# A minibinder for a GIN domain-containing adhesin head

A surface rich in glycine and small side chains poses a difficult recognition problem: a partner must find enough backbone to hydrogen-bond with, and enough nonpolar surface to cover, to repay the cost of displacing water. Such a site, built from strands and loops and flanked by a helical segment, was presented by the putative auto-transporter adhesin head GIN domain-containing protein of Duganella flavida. The sequence used may represent one domain of it.

Target sequence: MKKLMKAAMLAAVLGSGAHAALAADVTSENRSVDARAVKIELDGVISLKVKQGPTATLTIYGEADALKKVVVEQSGETLHIGTQKMSSFNFGNKRELRAELTLPNLQQLTSSGVGATEMNGFNGDNLRLALDGAGSVKVDAQYRNIDVRLGGVGSMTVNASARGMGSISWQ

Starting binder, 78 residues: SPPMRITLVNPDPASAGPFDHIEKWTAEELEELIDDLSVFADMLRDDPDVADPAHRERVYNAVIELIEMAMEELAKKQ

Predicted complex (target, then binder):
Amino acid sequence: MKKLMKAAMLAAVLGSGAHAALAADVTSENRSVDARAVKIELDGVISLKVKQGPTATLTIYGEADALKKVVVEQSGETLHIGTQKMSSFNFGNKRELRAELTLPNLQQLTSSGVGATEMNGFNGDNLRLALDGAGSVKVDAQYRNIDVRLGGVGSMTVNASARGMGSISWQ
Amino acid sequence: SPPMRITLVNPDPASAGPFDHIEKWTAEELEELIDDLSVFADMLRDDPDVADPAHRERVYNAVIELIEMAMEELAKKQ
Repeated sequence: MKKLMKAAMLAAVLGSGAHAALAADVTSENRSVDARAVKIELDGVISLKVKQGPTATLTIYGEADALKKVVVEQSGETLHIGTQKMSSFNFGNKRELRAELTLPNLQQLTSSGVGATEMNGFNGDNLRLALDGAGSVKVDAQYRNIDVRLGGVGSMTVNASARGMGSISWQ
Repeated sequence: SPPMRITLVNPDPASAGPFDHIEKWTAEELEELIDDLSVFADMLRDDPDVADPAHRERVYNAVIELIEMAMEELAKKQ
């Protein structure tokens, strides 16, 4: 009884691959970001790809109604990207959101929500990485010092060439 | 010099600080967590780039376990 009920409830919660394959309704929207941003705070349900480049740009991708739930706010050196509530009852399989961000420099990335994050092409002295939600963080970077904390559920992968070193996080 | 690759994995939701006390969460908070984690579970299943291939199954199983924990707590409140 309990095992069968859990399997049925879990199957009802997990989405269908058929609808994921039909993400043809995906659109995009550019959002303002200033190159002073060196700290990223990510929450909600959204995935991020951030890469090094000379011009600060941010584009979000998703279904049009889901894009309206994306909150982007910058206060000086800190850029917050998050999402307002999107229940599966109201959005079904149309909740997938991703952001593509380009910044000149990065010192800190904290993910408190749910999703996948990739960080590529940066270098510098100090980088702080934290995963406090549920997800994955993959970093390809060259920093003198890298401090890593994995407080949530998931994984953090750091590829460092030449001089980068990761710190072991506390659970 | 060759690149160095370090992967840290937390495969155990019971040892994850943000989820230490989900029995104290409201039914609405538990429903939101289940909904959100289901998106990530689908991503792990469908996209090979979401996590390190060597650890993807461990991450997926941890996410499923957290969903199951949240569903058990939600059932107690209904």

All structures and binding effects described here were computed, and none was measured.

In the starting model, the binder's strand paired with the target backbone at Met156 and Val158, and the following loop lay along target Gly151 to Gly154. The binder's first helix reached target Val114, Lys85 and Arg95, while its second met the target's helical segment around Leu10. Each variant was made from the best design so far and compared with it.

1. Pro13Glu, Val50Thr and Glu68Lys together greatly reduced predicted binding. Binder loop residues Pro13 and Val50 had grazed target Val153 and rested on Ala116, respectively, and Glu68 in the second helix had lain against target Lys6. None of the replacements held a steady contact, and the binder shifted, its Arg5 leaving target Thr157 and Asn159 for Arg144 and Asn145. No single substitution could be blamed.

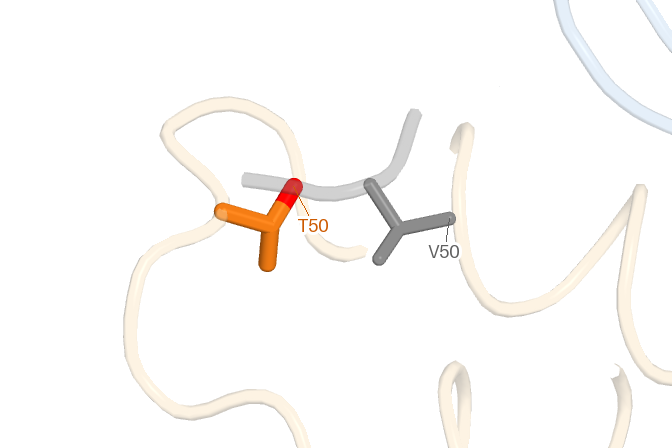
Val50Thr, with the old binder laid onto the new pose and no target residue near enough to draw; close-ups show old side chains in gray, new ones in orange and target residues in blue. Dashes in these pictures mark polar contacts in a single prediction; some don't hold up in repeat predictions, and the text doesn't count them.

2. Glu68Asp left predicted binding essentially unchanged. The shorter acid no longer held target Lys6, and the second helix lost contacts with target Met9, Leu10 and Leu14, while binder Ile6 gained one with Ile168. The contact with Lys6 appeared dispensable, and the starting design was retained.

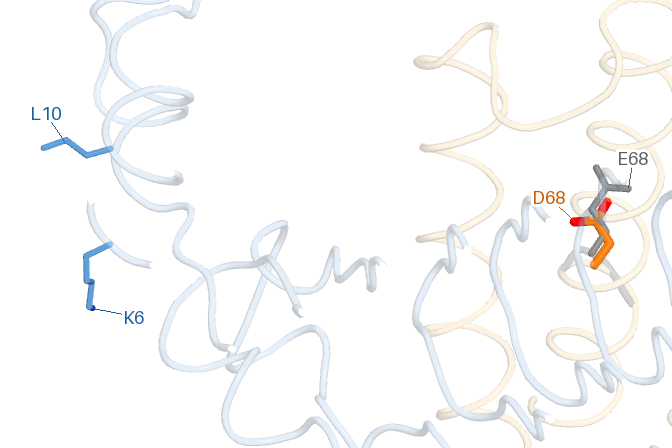
Glu68Asp with target Lys6 and Leu10.

3. Phe19Tyr improved predicted binding. In the binder's loop, phenylalanine had lain against target Gly133 and Val153. Tyrosine kept that packing, extended it to Ala134 and hydrogen-bonded to the Ala134 backbone. The added hydroxyl probably supplied a partner for an exposed peptide group without sacrificing the ring's fit. This became the best design so far.

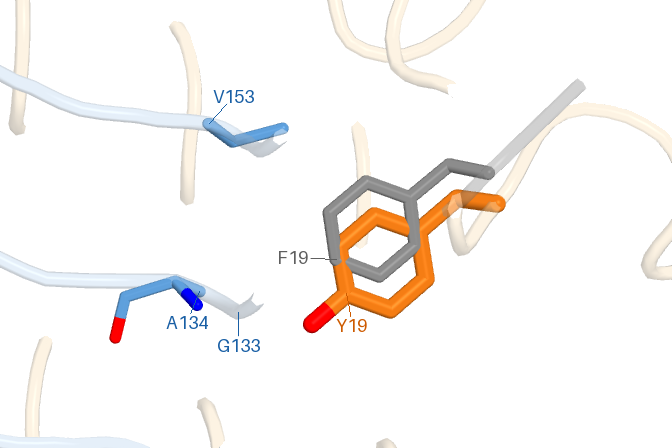
Phe19Tyr with target Gly133, Ala134 and Val153.

4. The combination of Met4Gly, Leu8Ile and Asp36Gly was computed to be favorable, and all three were carried forward. Gly4 preserved the backbone hydrogen bond to target Ala160. In the strand, Ile8 still covered target Leu150 and Trp170 but exchanged packing on Val148 for Met156. In the first helix, Asp36 had pressed on target Val45, whereas glycine only brushed Val45 and Val114. That helix gained contacts with target Phe89 and Lys94, although binder Asp35 lost its hydrogen bonds. Removing a charge from beside nonpolar valines may have helped, but the effects were not separated.

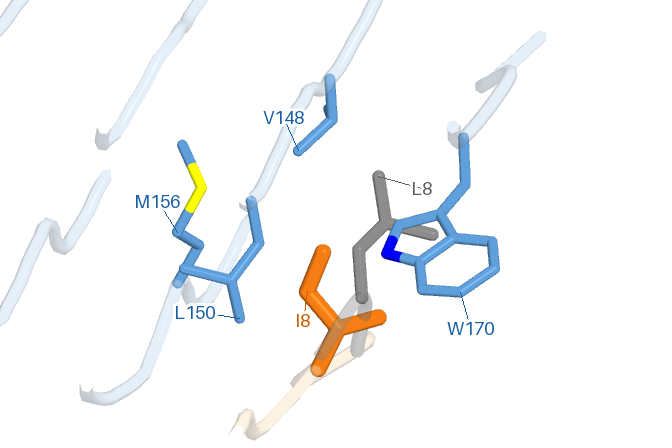
Leu8Ile with target Val148, Leu150, Met156 and Trp170.

5. With Glu28Lys, Asp49Arg and Glu68Thr, predicted binding was sharply reduced. No reliable pose emerged. Previously, Glu28 in the first helix had touched target Lys85, the backbone of loop residue Asp49 had bonded to target Lys138, and Glu68 had lacked a steady partner. Placing positive charges near two target lysines may have caused repulsion.

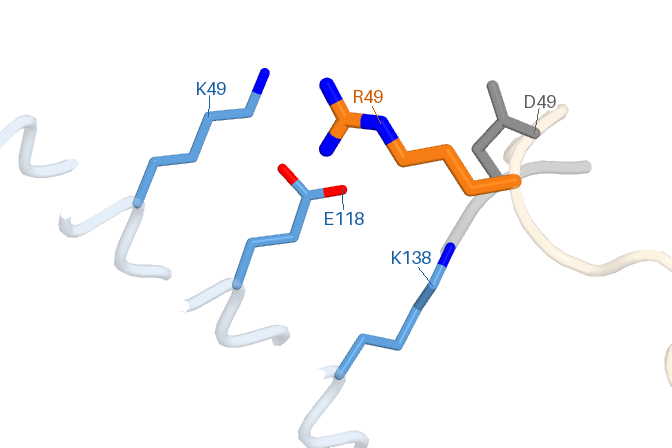
Asp49Arg, laid onto the earlier design's pose, with target Lys49, Glu118 and Lys138.

6. Thr7Glu, Val39Asn and Asn61Arg were computed to be strongly unfavorable as a set. Strand residue Thr7 had both hydrogen-bonded to and packed against target Thr157, which glutamate scarcely reached. Val39 in the first helix had rested on target Lys94 and Glu96, where asparagine made only glancing contact. Position 61 had no steady partner in either form, so the two loosened contacts were the likelier causes.

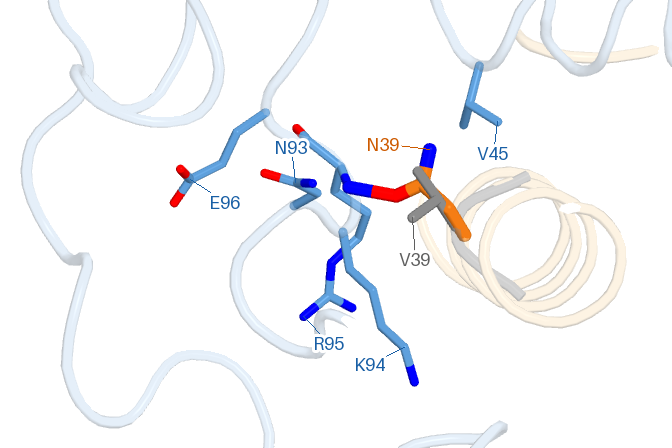
Val39Asn with target Val45, Asn93, Lys94, Arg95 and Glu96.

7. Phe40His, Asp49Leu and Asp52Ser produced a large reduction in predicted binding. The complex could not be modelled with confidence. Phe40, in the first helix, had covered target Gly115, Ala116, Gly135 and Ser136, while in the loop Asp49 had bonded to Lys138 through its backbone and Asp52 had grazed Thr157. Smaller, more polar histidine may have suited that patch poorly, though the loop substitutions could also have contributed.

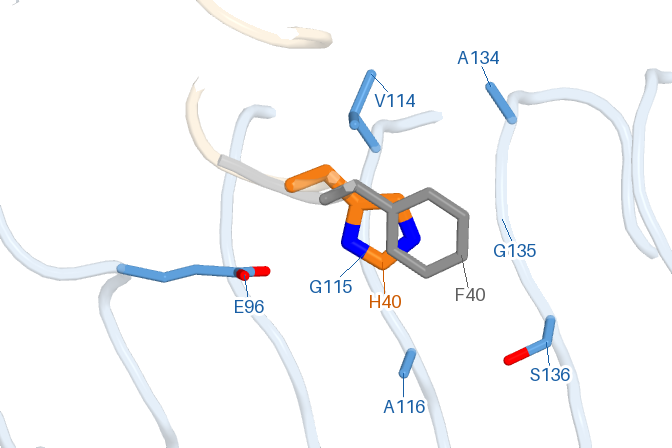
Phe40His with target Val114, Gly115, Ala116, Gly135 and Ser136.

8. Predicted binding was greatly reduced by Arg5Lys, Phe40Tyr and Ile64Val. Lys5 touched target Thr157 as arginine had, and position 64 in the second helix remained marginal near target Leu10. Tyr40 covered much the same patch as phenylalanine and added hydrogen bonds to target Ser136, while binder Glu31 lost Phe89. These contacts did not explain so large a loss, although burying a hydroxyl can cost more than its new bonds repay.

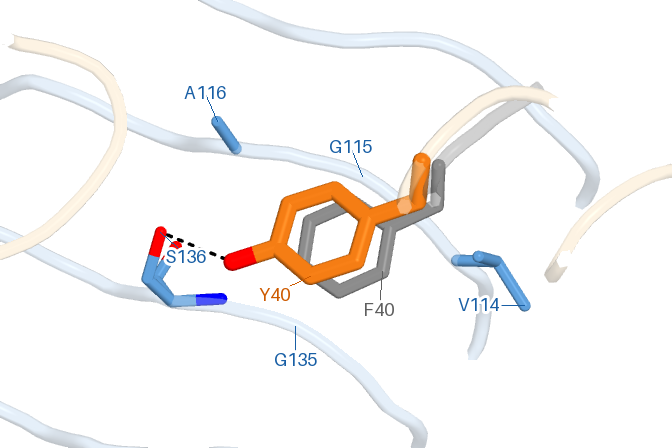
Phe40Tyr with target Val114, Gly115, Ala116, Gly135 and Ser136.

9. Glu68Gly was computed to be about neutral and was not kept. Neither residue had a steady target contact, and some packing lost elsewhere, on target Thr157 and Lys94, mattered little. Together with variant 2, this suggested that the side chain at position 68 contributed little.

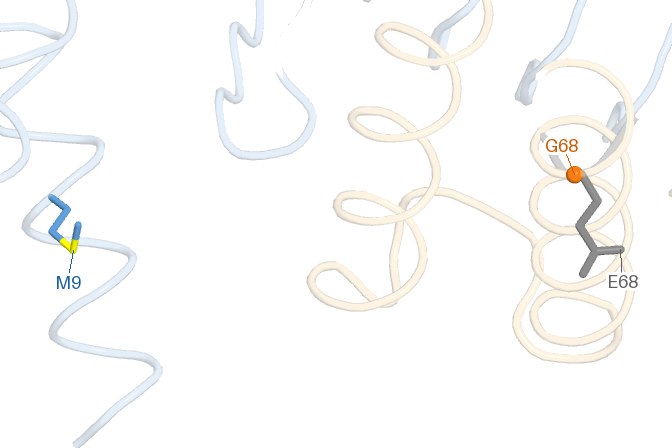
Glu68Gly with target Met9.

10. Ala14Arg, Val39Ile and Asp52Glu improved predicted binding, giving a new best design so far. Loop position 14 had no steady contact before or after. Ile39 added target Arg95 to the Lys94 and Glu96 that valine had touched, plausibly because more hydrocarbon could lie along their long side chains. Whereas Asp52 had only grazed target Thr157, the longer Glu52 packed against it and formed a salt bridge with Lys138. Either extension could have accounted for the gain.

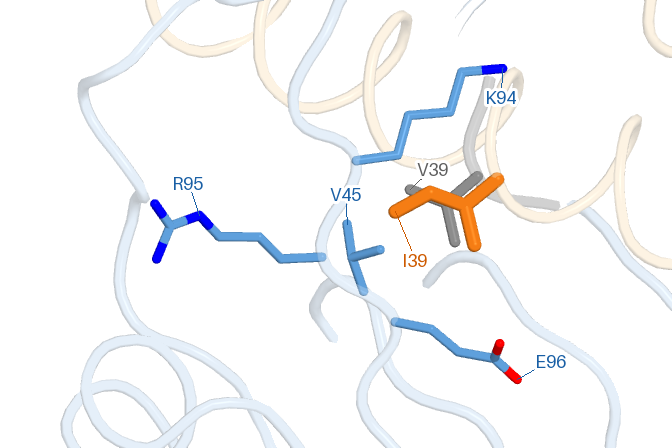
Val39Ile with target Val45, Lys94, Arg95 and Glu96.

11. After Ile6Phe, predicted binding was effectively unchanged. This strand position kept its backbone hydrogen bond to target Val158, and the ring added packing on Val158, Ile168 and Trp170, while binder Ile34 lost target Phe89. There was evidently room for a larger side chain but no net reward, and isoleucine stayed.

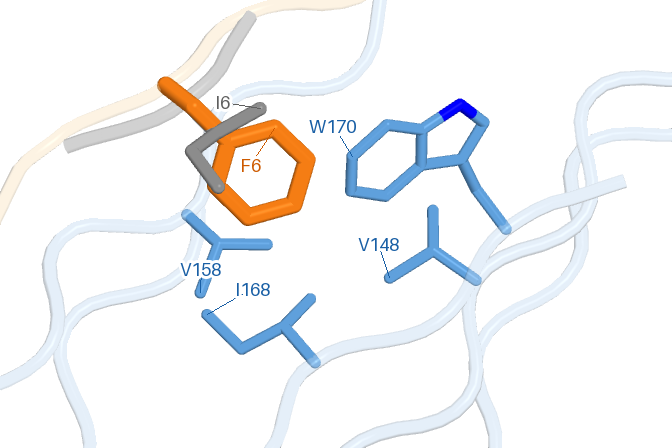
Ile6Phe with target Val148, Val158, Ile168 and Trp170.

12. Ile8Ser was computed to be unfavorable. Serine maintained the backbone bond to target Met156 and still touched Trp170, but lost isoleucine's packing on Leu150. Since the strand pairing survived, the penalty probably came from leaving a small polar group in a hydrophobic site.

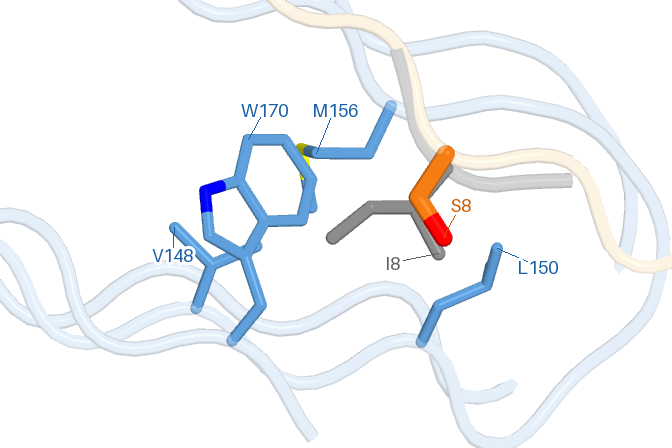
Ile8Ser with target Val148, Leu150, Met156 and Trp170.

13. Ala16Trp greatly reduced predicted binding. Alanine in the binder's loop had sat against target Gly152, whereas tryptophan made only slight contact with Gly151 and Gly152. Binder Ile39 also lost target Glu96. A methyl group apparently allowed a close approach to this glycine turn that a bulky indole could not match.

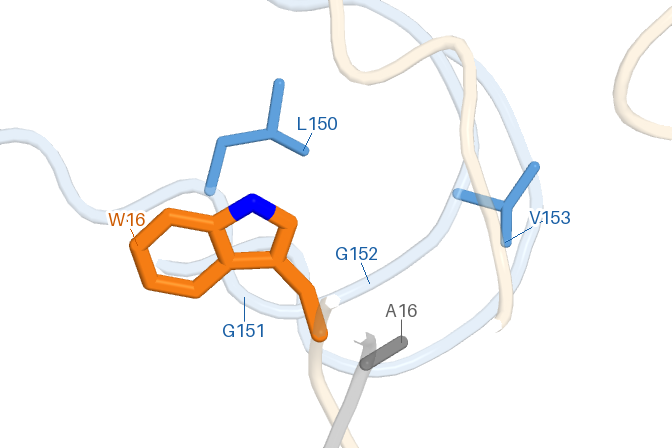
Ala16Trp with target Leu150, Gly151, Gly152 and Val153.

14. Arg5Lys, Thr7Ser and Gly36Tyr proved strongly unfavorable in the computation. Lys5 retained target Thr157 and Asn159, and Ser7 kept the hydrogen bond to Thr157. Where glycine had hardly touched the target, Tyr36 packed on Gly44, Val45, Met86 and Val114. The binder shifted, however, and its Ile34, Leu37 and Ile39 lost target Phe89, Val114 and Glu96, respectively. The ring may have levered the first helix out of position.

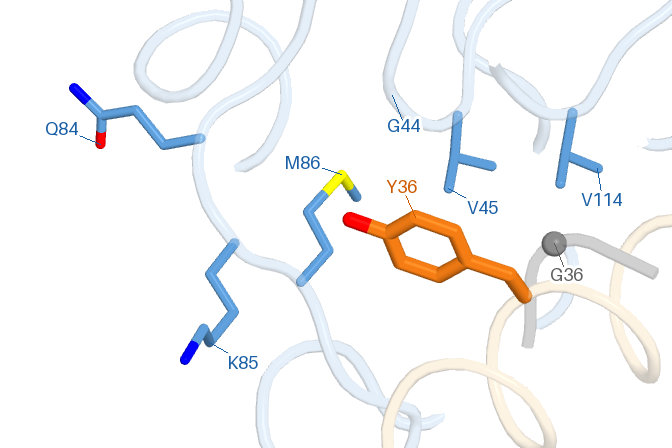
Gly36Tyr with target Gly44, Val45, Met86 and Val114.

15. Predicted binding was much reduced with Arg5Asn, Val50Gly and Tyr60Glu. The shorter Asn5 barely reached target Thr157 and Asn159. Gly50 lost valine's backbone hydrogen bond to target Ser136, and Glu60 in the second helix lost tyrosine's faint contact with target Leu14. Binder Glu52 also let go of Lys138 and Thr157, suggesting that glycine had loosened the loop, although its effect was not isolated.

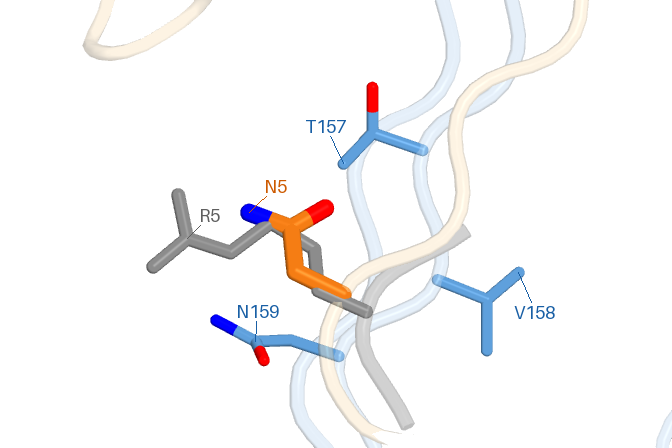
Arg5Asn with target Thr157, Val158 and Asn159.

16. Thr7Leu, Gly36Phe and Glu52Thr were computed to be highly unfavorable. The model yielded no dependable pose. Leucine lacked the hydroxyl with which Thr7 could bond to target Thr157, and threonine lacked the charge that had paired Glu52 with target Lys138. As in variant 14, a ring at position 36 may also have crowded target Val45 and Val114.

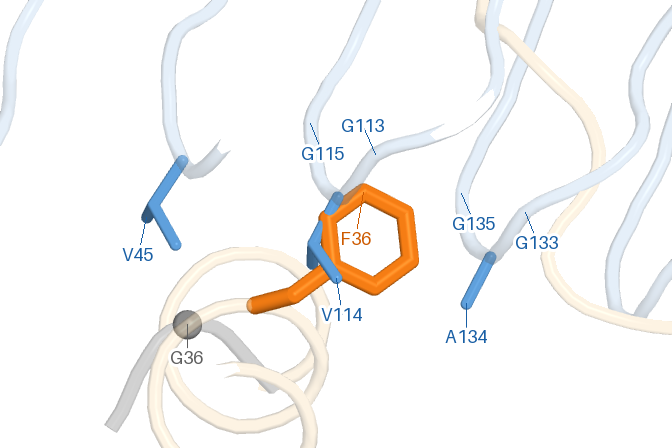
Gly36Phe, laid onto the earlier design's pose, with target Val45, Val114, Gly115 and Ala134.

17. Arg5Lys alone left predicted binding about unchanged, and arginine was retained. Lysine lay across target Thr157 and Asn159 just as arginine had, so either long side chain seemed adequate. The losses in variants 8 and 14 therefore probably arose from their other substitutions.

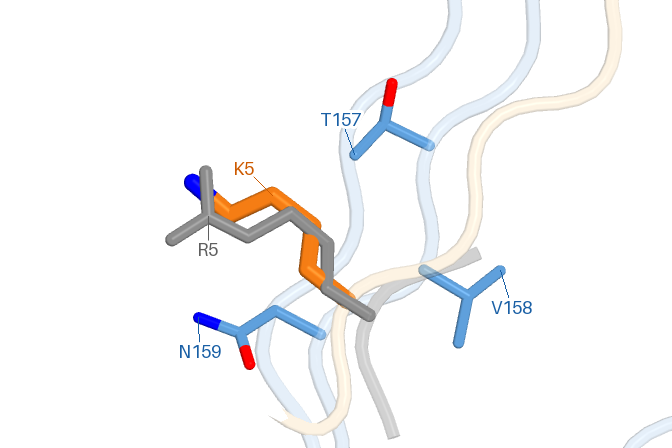
Arg5Lys with target Thr157, Val158 and Asn159.

18. Ile6Ala, Ile34Lys and Asp49Leu reduced predicted binding. Ala6 kept the backbone bond to target Val158 and touched Trp170, and Leu49 kept the backbone bond to target Lys138. In the first helix, Ile34 had packed on target Val13 and Phe89, but lysine held neither, and the second helix lost contacts with target Met9, Leu10 and Leu14. A charge facing this nonpolar surface was a plausible, though unisolated, cause.

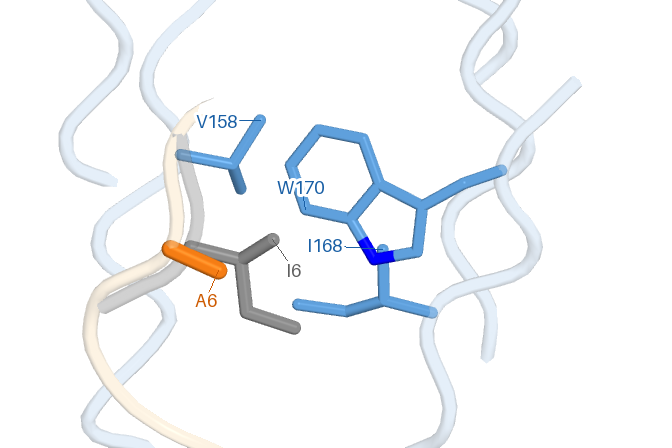
Ile6Ala with target Val158, Ile168 and Trp170.

The best design overall was variant 10, carrying Met4Gly, Leu8Ile, Ala14Arg, Phe19Tyr, Asp36Gly, Val39Ile and Asp52Glu. Its predicted binding was greatly improved over the start, and its interface was modelled with confidence.

Final binder: SPPGRITIVNPDPRSAGPYDHIEKWTAEELEELIDGLSIFADMLRDDPDVAEPAHRERVYNAVIELIEMAMEELAKKQ

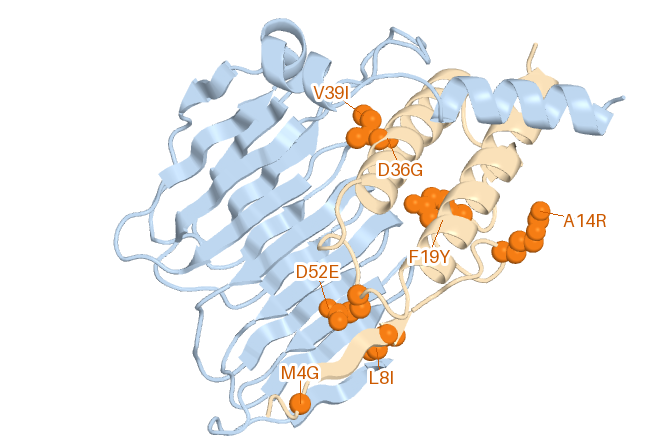
The final complex, with the target in pale blue, the binder in pale orange and side chains that differ from the start as orange spheres.

The predictions favored a binder whose strand paired with the target backbone at Met156 and Val158, with a branched hydrophobic residue at binder position 8 against target Leu150 and Trp170. In the following loop, they favored small Ala16 against target Gly152 and Tyr19 bonded to the backbone of target Ala134. Single substitutions supported these side-chain preferences, and showed tolerance for lysine at binder position 5, phenylalanine at 6, and aspartate or glycine at 68.

Less certainly, because the evidence came from combined substitutions, the predictions favored glycine at binder position 36, nonpolar Ile34 and Ile39, and Phe40 over target Gly115 and Gly135. They also favored keeping binder Val50, Thr7 bonded to target Thr157, and Glu52 within reach of target Lys138. They disfavored bulk at position 16 and a small polar residue at 8, and probably also rings at 36, polar replacements at 34, 39 and 40, and positive charges beside the target's lysines. Additional contacts alone did not ensure better predicted binding.